Designing an antibody Fv against a HigA family antidote protein

This site asks a binder to cover exposed hydrophobic side chains while satisfying the hydroxyls, histidine ring and backbone groups scattered among them. Burying nonpolar surface is generally favorable, but a polar group stripped of water needs a new hydrogen-bond partner. The target is an addiction module antidote protein of the HigA family from Burkholderiales, or possibly one domain of it.

Target sequence: MITMHPGEYLQVSYMEPHGLTQKDLAASLGVSTAAVSRLLAGKSDLSPEMAVRLQLVFGRSAESWMSMQTSHSLALAKAALDPASVRPIFLGEKDAA

Starting Fv: VH: DVQLQESGPGLVKPSQSLSLTCSVTGYSITSEGFWNWIRQFPGNKLEWMGYIQFKGIILYNPSLKNRVSITRDTSKNQFFLKLNSVTAEDTARYYCTRVYDFDEYWGQGTLVTVSA VL: DIVMTQSQKFMSTSVGDRVSITCKASQNIYSLLAWYQQKPGQSPKLLIYSASKRNTGVPDRFTGSGSGTDFTLTINNMKSEDLADYFCQQSLKGVLTFGAGTKLELK

Computed backbone of the complex, before any changes:
């Protein structure tokens, strides 16, 4: 499964169409250019605080930003987990064999 | 409840400009949302033309960038489409919309015919 | 620009049928795809967003699937009120693009 980090979405959906630089974005968000660089490169998760900042700058809801991050993070976790490494807990009555 | 209504001339001559108004009730155009123009051609093909965002930030479809302008009058709660140098290929039903996340409101659309 | 292709312009169907409408993106759009329904004389309405999530009020007989470049809208137990045009739309790029639409018709 191919998933999109919110930083890539921010780049292609907002920065590129509007001709924004990382410096412009950092200034608008009130954060460092390093924080912007890590987010755009997919090297940091999008935090709830950043989601609120993005809502205030671009108008897309913080909940939408967090949903995208959650979907991305879950897809990576599911791909990385060996299902055989975990066992369900049996909590019910079991028929005798 | 949010309502959008398109208005303007239904017939425009080639080489002239098409001008439309979207009148919005039930919600302020300066509150959250992206206020779009979308047109639908006689073959049902849909084309997004651009938006003006609630803070006034504008984005145009690059295929129309030299012909289209979108403006607003916040005191009248209206936003506008102007399309310059029209041809018969611009004949379409023009819609205005509001989008905020997955909440979408569409006007009824207004037919504009470009004909000599 | 991202080109959205709906190869089926018309599809004949009957009430009660299972109908699948396809949409292909010219590049990976992940799951950033919406489906719209447009009935005669009406404006388009959002049915499915994020490829598979039903909008409020949309019956569960409508399901969306797919990711990447290939997407499907499925209508189970088709009803007469489902006769409409259906459009896919990519939401990855800020410049939105639509498929040309698929019209469902009675046999």
């Amino acid at each position: 499964m191919i998933t999109m980090h919110p930083g890539e979405y921010l780049q292609v959906s907002y920065m590129e169409p509007h001709g924004l630089t990382q410096k412009d974005l950092a200034a608008s968000l009130g954060v460092s250019t390093a924080a912007v660089s890590r987010l755009l490169a997919g090297k940091s998760d999008l935090s709830p605080e950043m989601a609120v900042r993005l809502q205030l700058v671009f108008g897309r809801s913080a909940e939408s930003w967090m949903s995208m991050q959650t979907s991305h993070s879950l897809a990576l976790a599911k791909a990385a987990l060996d299902p055989a490494s975990v066992r369900p807990i049996f909590l019910g009555e079991k028929d005798a064999a | 409840d949010v309502q959008l209504q398109e208005s303007g001339p239904g017939l425009v001559k080639p080489s002239q400009s098409l001008s439309l108004t979207c009148s919005v009730t039930g919600y302020s155009i300066t509150s959250e949302g992206f206020w779009n123009w979308i047109r639908q051609f006689p073959g049902n093909k849909l084309e997004w033309m651009g938006y003006i965002q609630f803070k006034g930030i504008i984005l145009y479809n690059p295929s129309l960038k030299n012909r289209v302008s979108i403006t607003r009058d916040t005191s009248k709660n209206q936003f506008f489409l102007k399309l310059n140098s029209v041809t018969a290929e611009d004949t379409a039903r023009y819609y205005c919309t509001r989008v905020y996340d997955f909440d979408e409101y569409w006007g009824q659309g207004t037919l504009v015919t470009v004909s000599a | 620009d991202i080109v959205m292709t709906q190869s089926q312009k018309f599809m004949s169907t009957s009430v009660g049928d299972r109908v699948s409408i396809t949409c292909k993106a010219s590049q990976n759009i992940y799951s950033l795809l919406a489906w719209y329904q447009q009935k005669p004389g009406q404006s388009p309405k959002l049915l499915i967003y994020s490829a598979s999530k039903r909008n409020t009020g949309v019956p569960d007989r409508f399901t969306g699937s797919g990711s990447g470049t290939d997407f499907t809208l499925t209508i189970n137990n088709m009803k007469s009120e489902d006769l409409a045009d259906y459009f896919c739309q990519q939401s990855l790029k800020g410049v939105l693009t639509f498929g040309a639409g698929t019209k469902l018709e009675l046999k």

Every structure and binding outcome here comes from computation, not from experiment. HC and LC mark the binder's heavy and light chains, each numbered sequentially, and residues with neither label belong to the target. Each round changes the incumbent, the best design so far.

In the starting model, HC Y51 and HC L59 meet target H18, while HC Q53, HC F54 and HC K55 follow the target from L56 to G59. HC D101 hydrogen-bonds to target S61 and S64. Nearer the target's N-terminus, LC Y30 lies against T3, M4 and E8, LC L32 against Y9, and LC L92 against M4 and V12.

Round 1. What do HC D101Q and LC Y30M do to the starting design? Prediction: they greatly impair binding. Glutamine removes the charge and lengthens the side chain that bonds to target S61 and S64, while methionine cannot reproduce the tyrosine's hydrogen bond to target E8. The variant cannot be placed reliably on the target, so its contacts are unknown and neither change can be singled out. The starting design remains the incumbent.

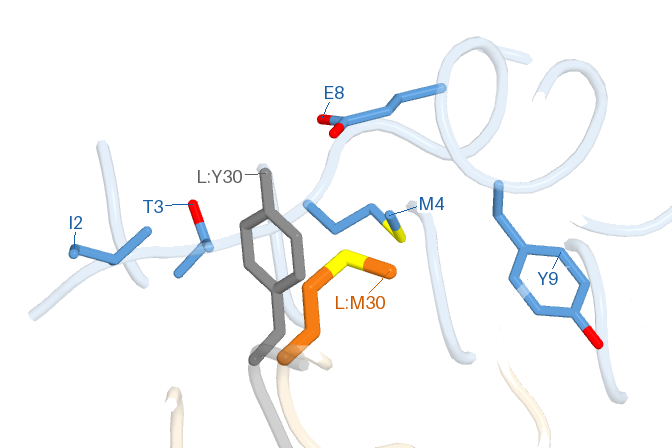
LC Y30M is overlaid on the earlier pose beside target I2, T3, M4, E8 and Y9, with the old side chain gray, the new one orange and the target's residues blue. Throughout, dashed lines are the polar contacts of just the one model drawn; some don't hold up in repeat predictions, and the text doesn't count them.

Round 2. How does the complex respond to HC Y100R with HC F102V? Prediction: it is destabilized. The original CDR-H3 rings sit at the edge of contact, HC Y100 near target Q55, G59 and S61, and HC F102 near R60. Neither replacement engages the target consistently. Although HC F34 gains packing against F58 and G59, the hydrogen bonds from HC K55 to the L56 backbone and from LC Y30 to E8 disappear. One or both rings may help position the binder, and both stay.

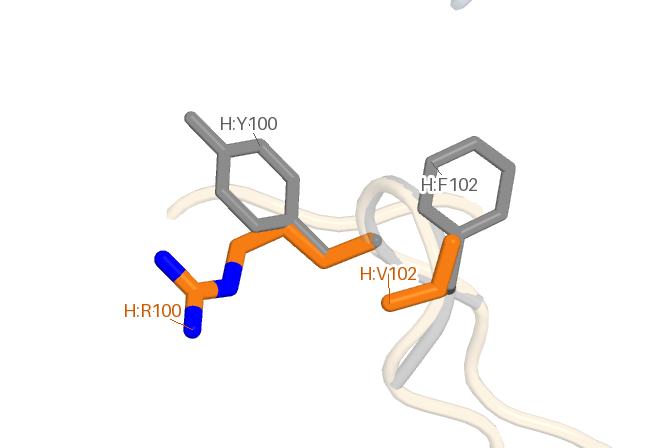
HC Y100R and HC F102V are shown with the old binder laid onto the new pose and no target residue near enough to draw.

Round 3. What follows from pairing HC F54Y with LC Y30E? Prediction: binding is severely impaired. HC F54, which rests on target G59, acquires a hydroxyl, and a carboxylate replaces the LC Y30 ring beside T3, M4 and E8. Repulsion from target E8 is plausible, but there is no trustworthy bound structure in which to check it. The incumbent stands.

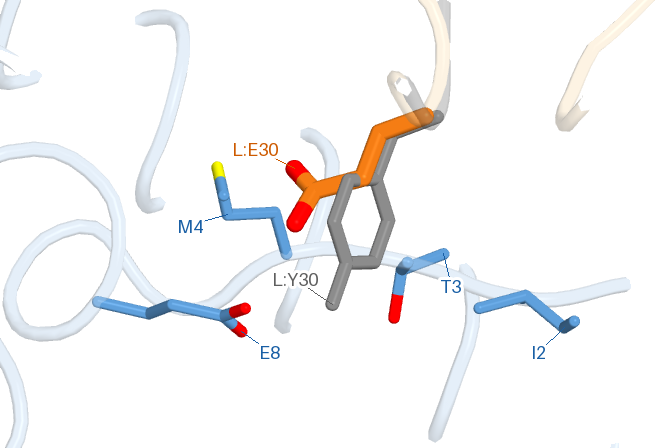
LC Y30E is superimposed on the earlier pose, with target I2, T3, M4 and E8.

Round 4. What is the effect of HC G33S and HC F34H in CDR-H1? Prediction: together they improve binding. HC F34 only grazes target Y14, F58, G59 and R60, whereas histidine hydrogen-bonds to Y14, using ring nitrogens that phenylalanine lacks. HC S33 makes light contact with G59, where glycine has no consistent partner. HC E32 also settles against Q55 and G59, and HC F54 against F58, though HC K55 loses its bond to L56. The Y14 bond is a likely contributor, but the changes are not tested apart. Both enter the incumbent.

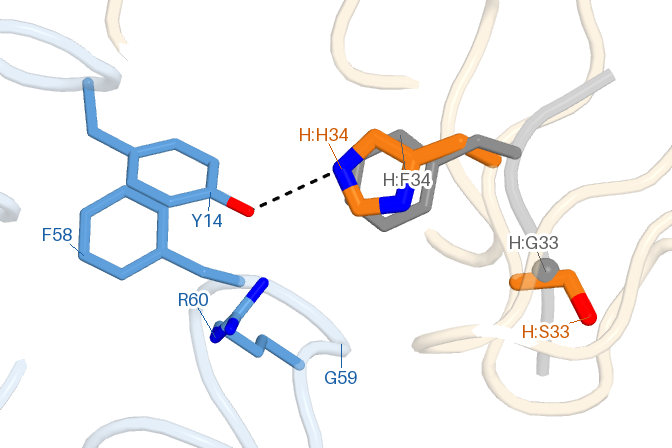
HC F34H and HC G33S appear with target Y14, F58, G59 and R60.

Round 5. How do HC I57L and LC L92M fare together? Prediction: they strongly destabilize the complex. LC L92 covers target M4 and V12, but the methionine instead lies against Y9 and bonds to it through its own backbone. HC L57, like the isoleucine before it, makes only glancing contacts. The whole binder shifts, and HC E32 loses its hold on Q55 and G59. The new contacts apparently fail to repay those losses, and the pair is discarded.

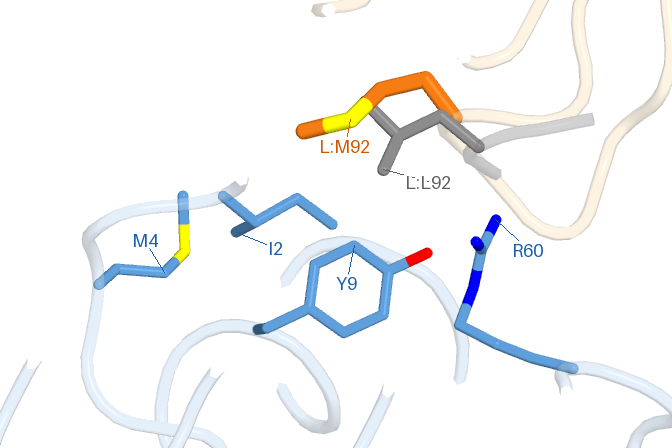
LC L92M is shown with target I2, M4, Y9 and R60, the old binder laid onto the new pose.

Round 6. What happens when HC I57L comes with LC S91E? Prediction: binding improves. Isoleucine at HC 57 just brushes target H18 and V57, while leucine, branching farther from the backbone, fits against H18. The HC I58 backbone gains a hydrogen bond to the same histidine, and LC K93 meets V12. LC 91 stays at the fringe of Y9 with either side chain, so its contacts explain little. Both changes are carried forward. This result also casts suspicion on LC L92M in round 5, without isolating it.

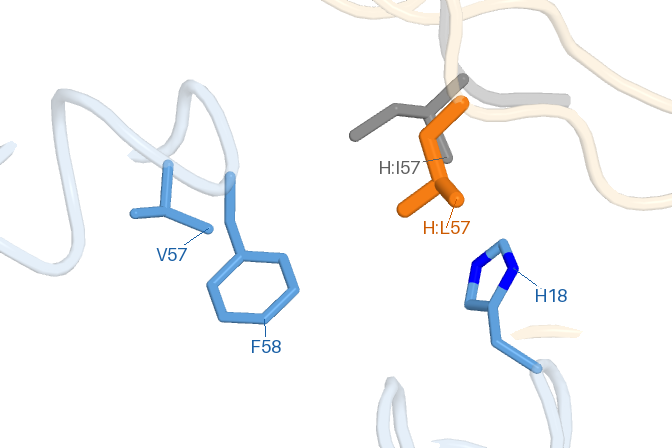
HC I57L is drawn beside target H18, V57 and F58.

Round 7. What comes of combining HC L57I with LC G94Y? Prediction: the complex is greatly destabilized. The tyrosine rests against target P17, where glycine only skirts V12, S13 and P17. However, the restored isoleucine loosens contact with H18, HC H34 loses its bond to Y14, and HC F54 leaves L56 and V57. Replacing a flexible glycine with a large ring may disturb the wider fit, though the reversion could also contribute. Neither change is kept.

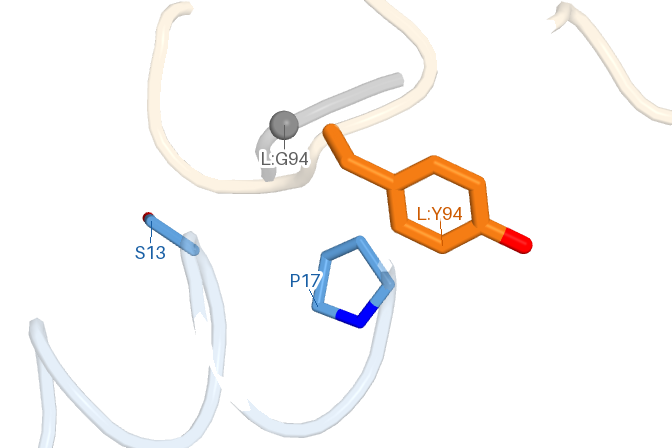
LC G94Y is shown with target S13 and P17.

Round 8. How does HC L57I behave alongside HC F54Y? Prediction: the pair sharply impairs binding. HC F54 spreads across target L56, V57, F58 and G59. Tyrosine hydrogen-bonds to the backbone of Q55 and L56 but retains close packing only at G59. Isoleucine again sits loosely by H18, and the bonds from HC I58 to H18 and HC H34 to Y14 are lost. The added polar contacts seem a poor trade for the earlier fit, and the incumbent is unchanged.

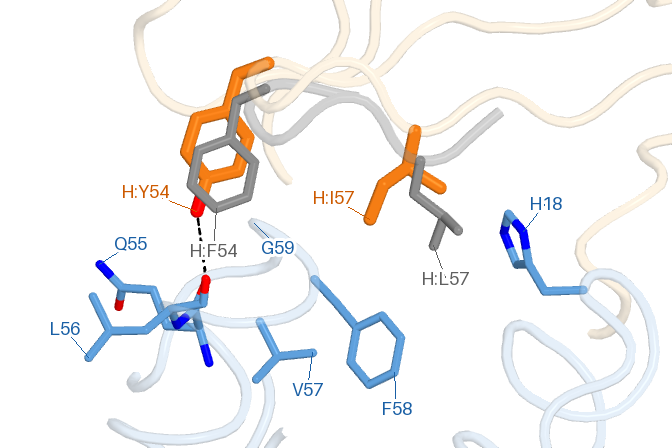
HC F54Y and HC L57I appear among target H18, Q55, L56, V57, F58 and G59.

Round 9. What do HC Q53V and LC Y30A bring? Prediction: they stabilize the complex. HC Q53 hydrogen-bonds to the target V57 backbone, whereas valine offers a nonpolar surface to F58. LC Y30 contacts M4 and bonds to E8, whereas alanine nestles against I2, T3 and M4. Elsewhere HC L57 reaches F58, HC K55 bonds to the L56 backbone, and HC D101 bonds to S64. The smaller side chains may allow a closer fit that outweighs the hydrogen bonds they give up. Both join the incumbent, which suggests that losing the E8 bond does not by itself explain rounds 1 and 3.

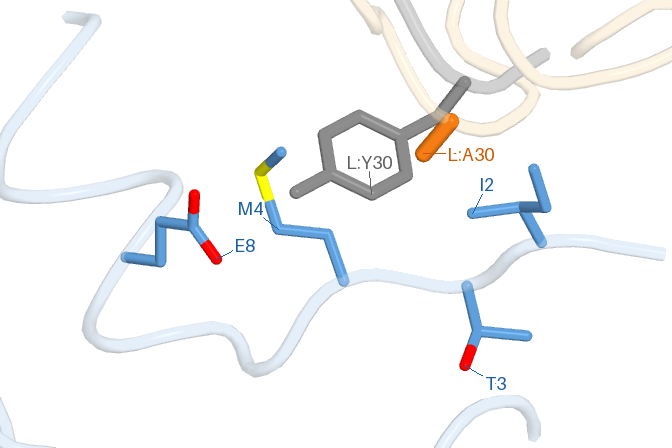
LC Y30A is drawn with target I2, T3, M4 and E8.

Round 10. Where do HC L57R and HC D101L lead? Prediction: binding is heavily impaired. Arginine puts a long, charged side chain where leucine covers target H18 and F58. At HC 101, leucine has no side-chain atoms able to hydrogen-bond with S61 or S64. Either mismatch could be responsible, but the model yields no dependable binding arrangement. Both changes are dropped.

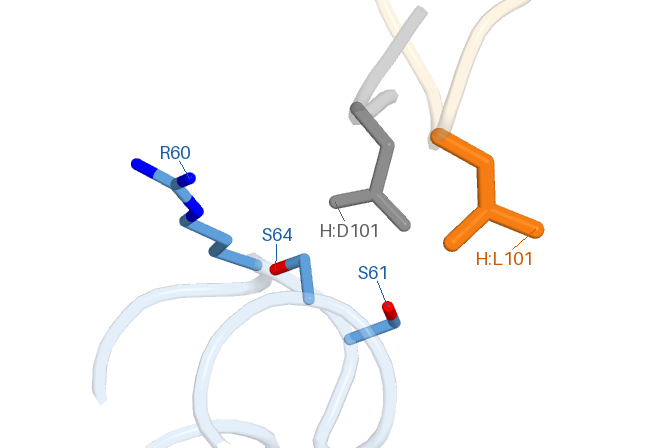
HC D101L is overlaid on the earlier pose near target R60, S61 and S64.

Round 11. How do LC S31T and LC L32D in CDR-L1 affect the complex? Prediction: they destabilize it severely. In the incumbent, LC S31 touches target M1 and hydrogen-bonds to the I2 backbone, and LC L32 leans on Y9. Aspartate would be costly to bury against that ring, and threonine's extra methyl might crowd the target's N-terminus. These remain inferences because the variant's placement is uncertain. The incumbent holds.

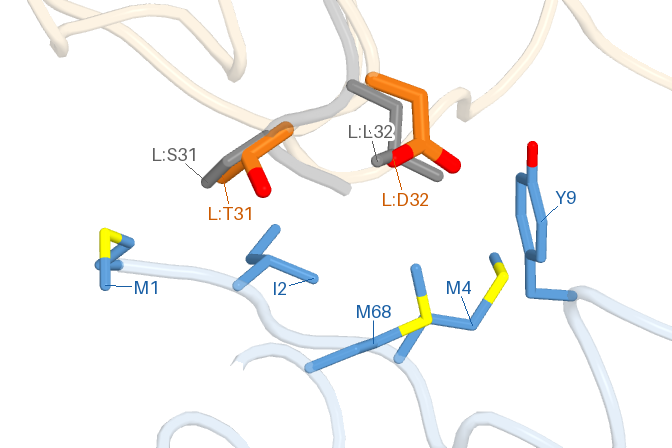
LC L32D and LC S31T are laid onto the earlier pose, with target M1, I2, M4, Y9 and M68.

Round 12. What results from HC Y100P with LC L92Q? Prediction: these changes impair binding. HC Y100 by now lies along target G59, R60 and S61, while proline scarcely reaches R60. Glutamine at LC 92 keeps M4 but gives up V12 and the backbone bond to S13. HC S33 gains a backbone bond to G59, yet HC D101 loses its bond to S64. Reduced packing at both changed positions is a reasonable explanation, and neither change is adopted.

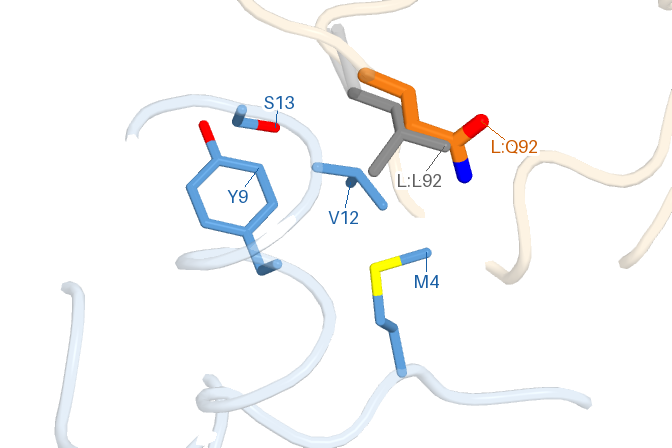
LC L92Q appears with target M4, Y9, V12 and S13, the old binder superimposed on the new pose.

Round 13. What if CDR-H2 takes HC L57T and HC L59S? Prediction: the complex is strongly destabilized. Together the leucines cover target P17, H18 and F58. Threonine instead bonds to the V57 backbone, and serine keeps only faint contact with H18. HC Y100 gains a bond to Q55, but HC E32 loses Q55 and G59. Short polar side chains probably leave too much of this patch uncovered, and the leucines remain.

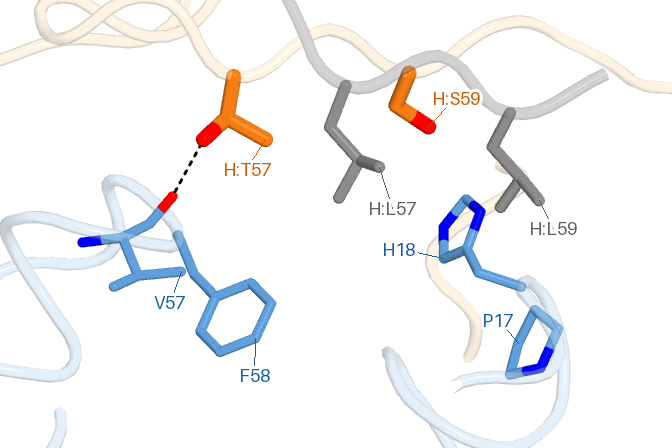
HC L57T and HC L59S are shown with target P17, H18, V57 and F58.

Round 14. How does the design fare with HC D101H and LC L92I? Prediction: its binding is impaired. Histidine keeps a hydrogen bond to target S61 and adds contact with E63, but lacks aspartate's bonds to S64 and the S61 backbone. Isoleucine still covers M4 and V12, without the backbone bond to S13. Each appears to be only a partial substitute, even with a new bond from LC K53 to S67. The incumbent is retained.

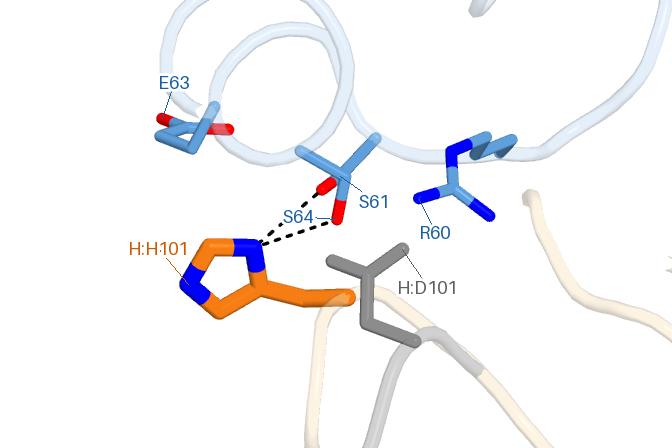
HC D101H is drawn beside target R60, S61, E63 and S64.

Round 15. What is the outcome of HC D101L with LC K93Y? Prediction: they greatly impair binding. Leucine removes the carboxylate that serves target S61 and S64, and tyrosine puts a rigid ring where lysine lies along V12. No reliable complex emerges to show new contacts. Every replacement of HC D101 accompanies a predicted loss, which suggests the aspartate matters, although it is never changed alone. This pair is set aside.

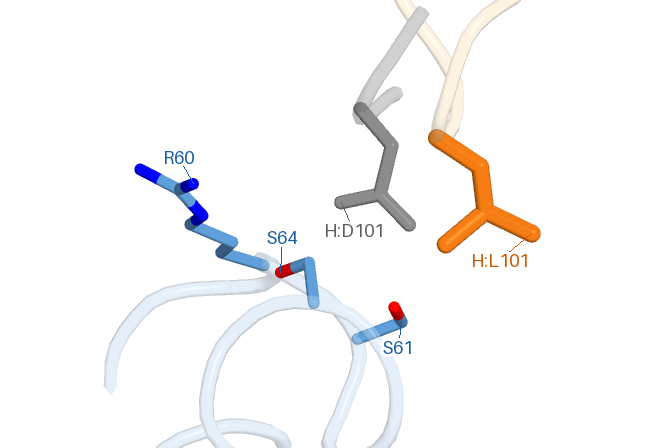
HC D101L is superimposed on the earlier pose, with target R60, S61 and S64.

The best design overall is the incumbent from round 9, which is predicted to bind far better than the start. It carries HC G33S, HC F34H, HC Q53V, HC I57L, LC Y30A and LC S91E, and its interface is modelled with confidence.

Final Fv: VH: DVQLQESGPGLVKPSQSLSLTCSVTGYSITSESHWNWIRQFPGNKLEWMGYIVFKGLILYNPSLKNRVSITRDTSKNQFFLKLNSVTAEDTARYYCTRVYDFDEYWGQGTLVTVSA VL: DIVMTQSQKFMSTSVGDRVSITCKASQNIASLLAWYQQKPGQSPKLLIYSASKRNTGVPDRFTGSGSGTDFTLTINNMKSEDLADYFCQQELKGVLTFGAGTKLELK

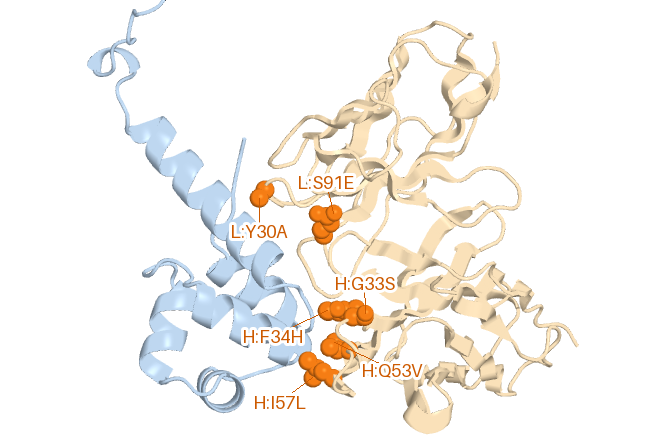
The whole final complex shows the target in pale blue and the binder in pale orange, with side chains that differ from the start as orange spheres.

The predictions favor nonpolar cover over target P17, H18 and the stretch from L56 to G59, supplied by HC V53, HC F54, HC L57 and HC L59, with the ring of HC Y100 extending it to S61. They also favor well-placed polar partners: aspartate at HC 101 for S61 and S64, histidine at HC 34 for Y14, tyrosine at HC 51 for H18, and glutamate at HC 32 for Q55. At the target's N-terminus they favor the small LC A30 and LC S31, with leucines at LC 32 and LC 92 covering M4, Y9 and V12.

Because the changes come in pairs, cautions about single positions are inferences. The predictions argue against acidic residues at LC 30 or LC 32, a bulky ring at LC 94, tyrosine at HC 54, polar or charged side chains at HC 57 and HC 59, and replacing HC Y100, HC D101 or LC L92. On this surface, they disfavor gaining a hydrogen bond at the expense of close nonpolar packing.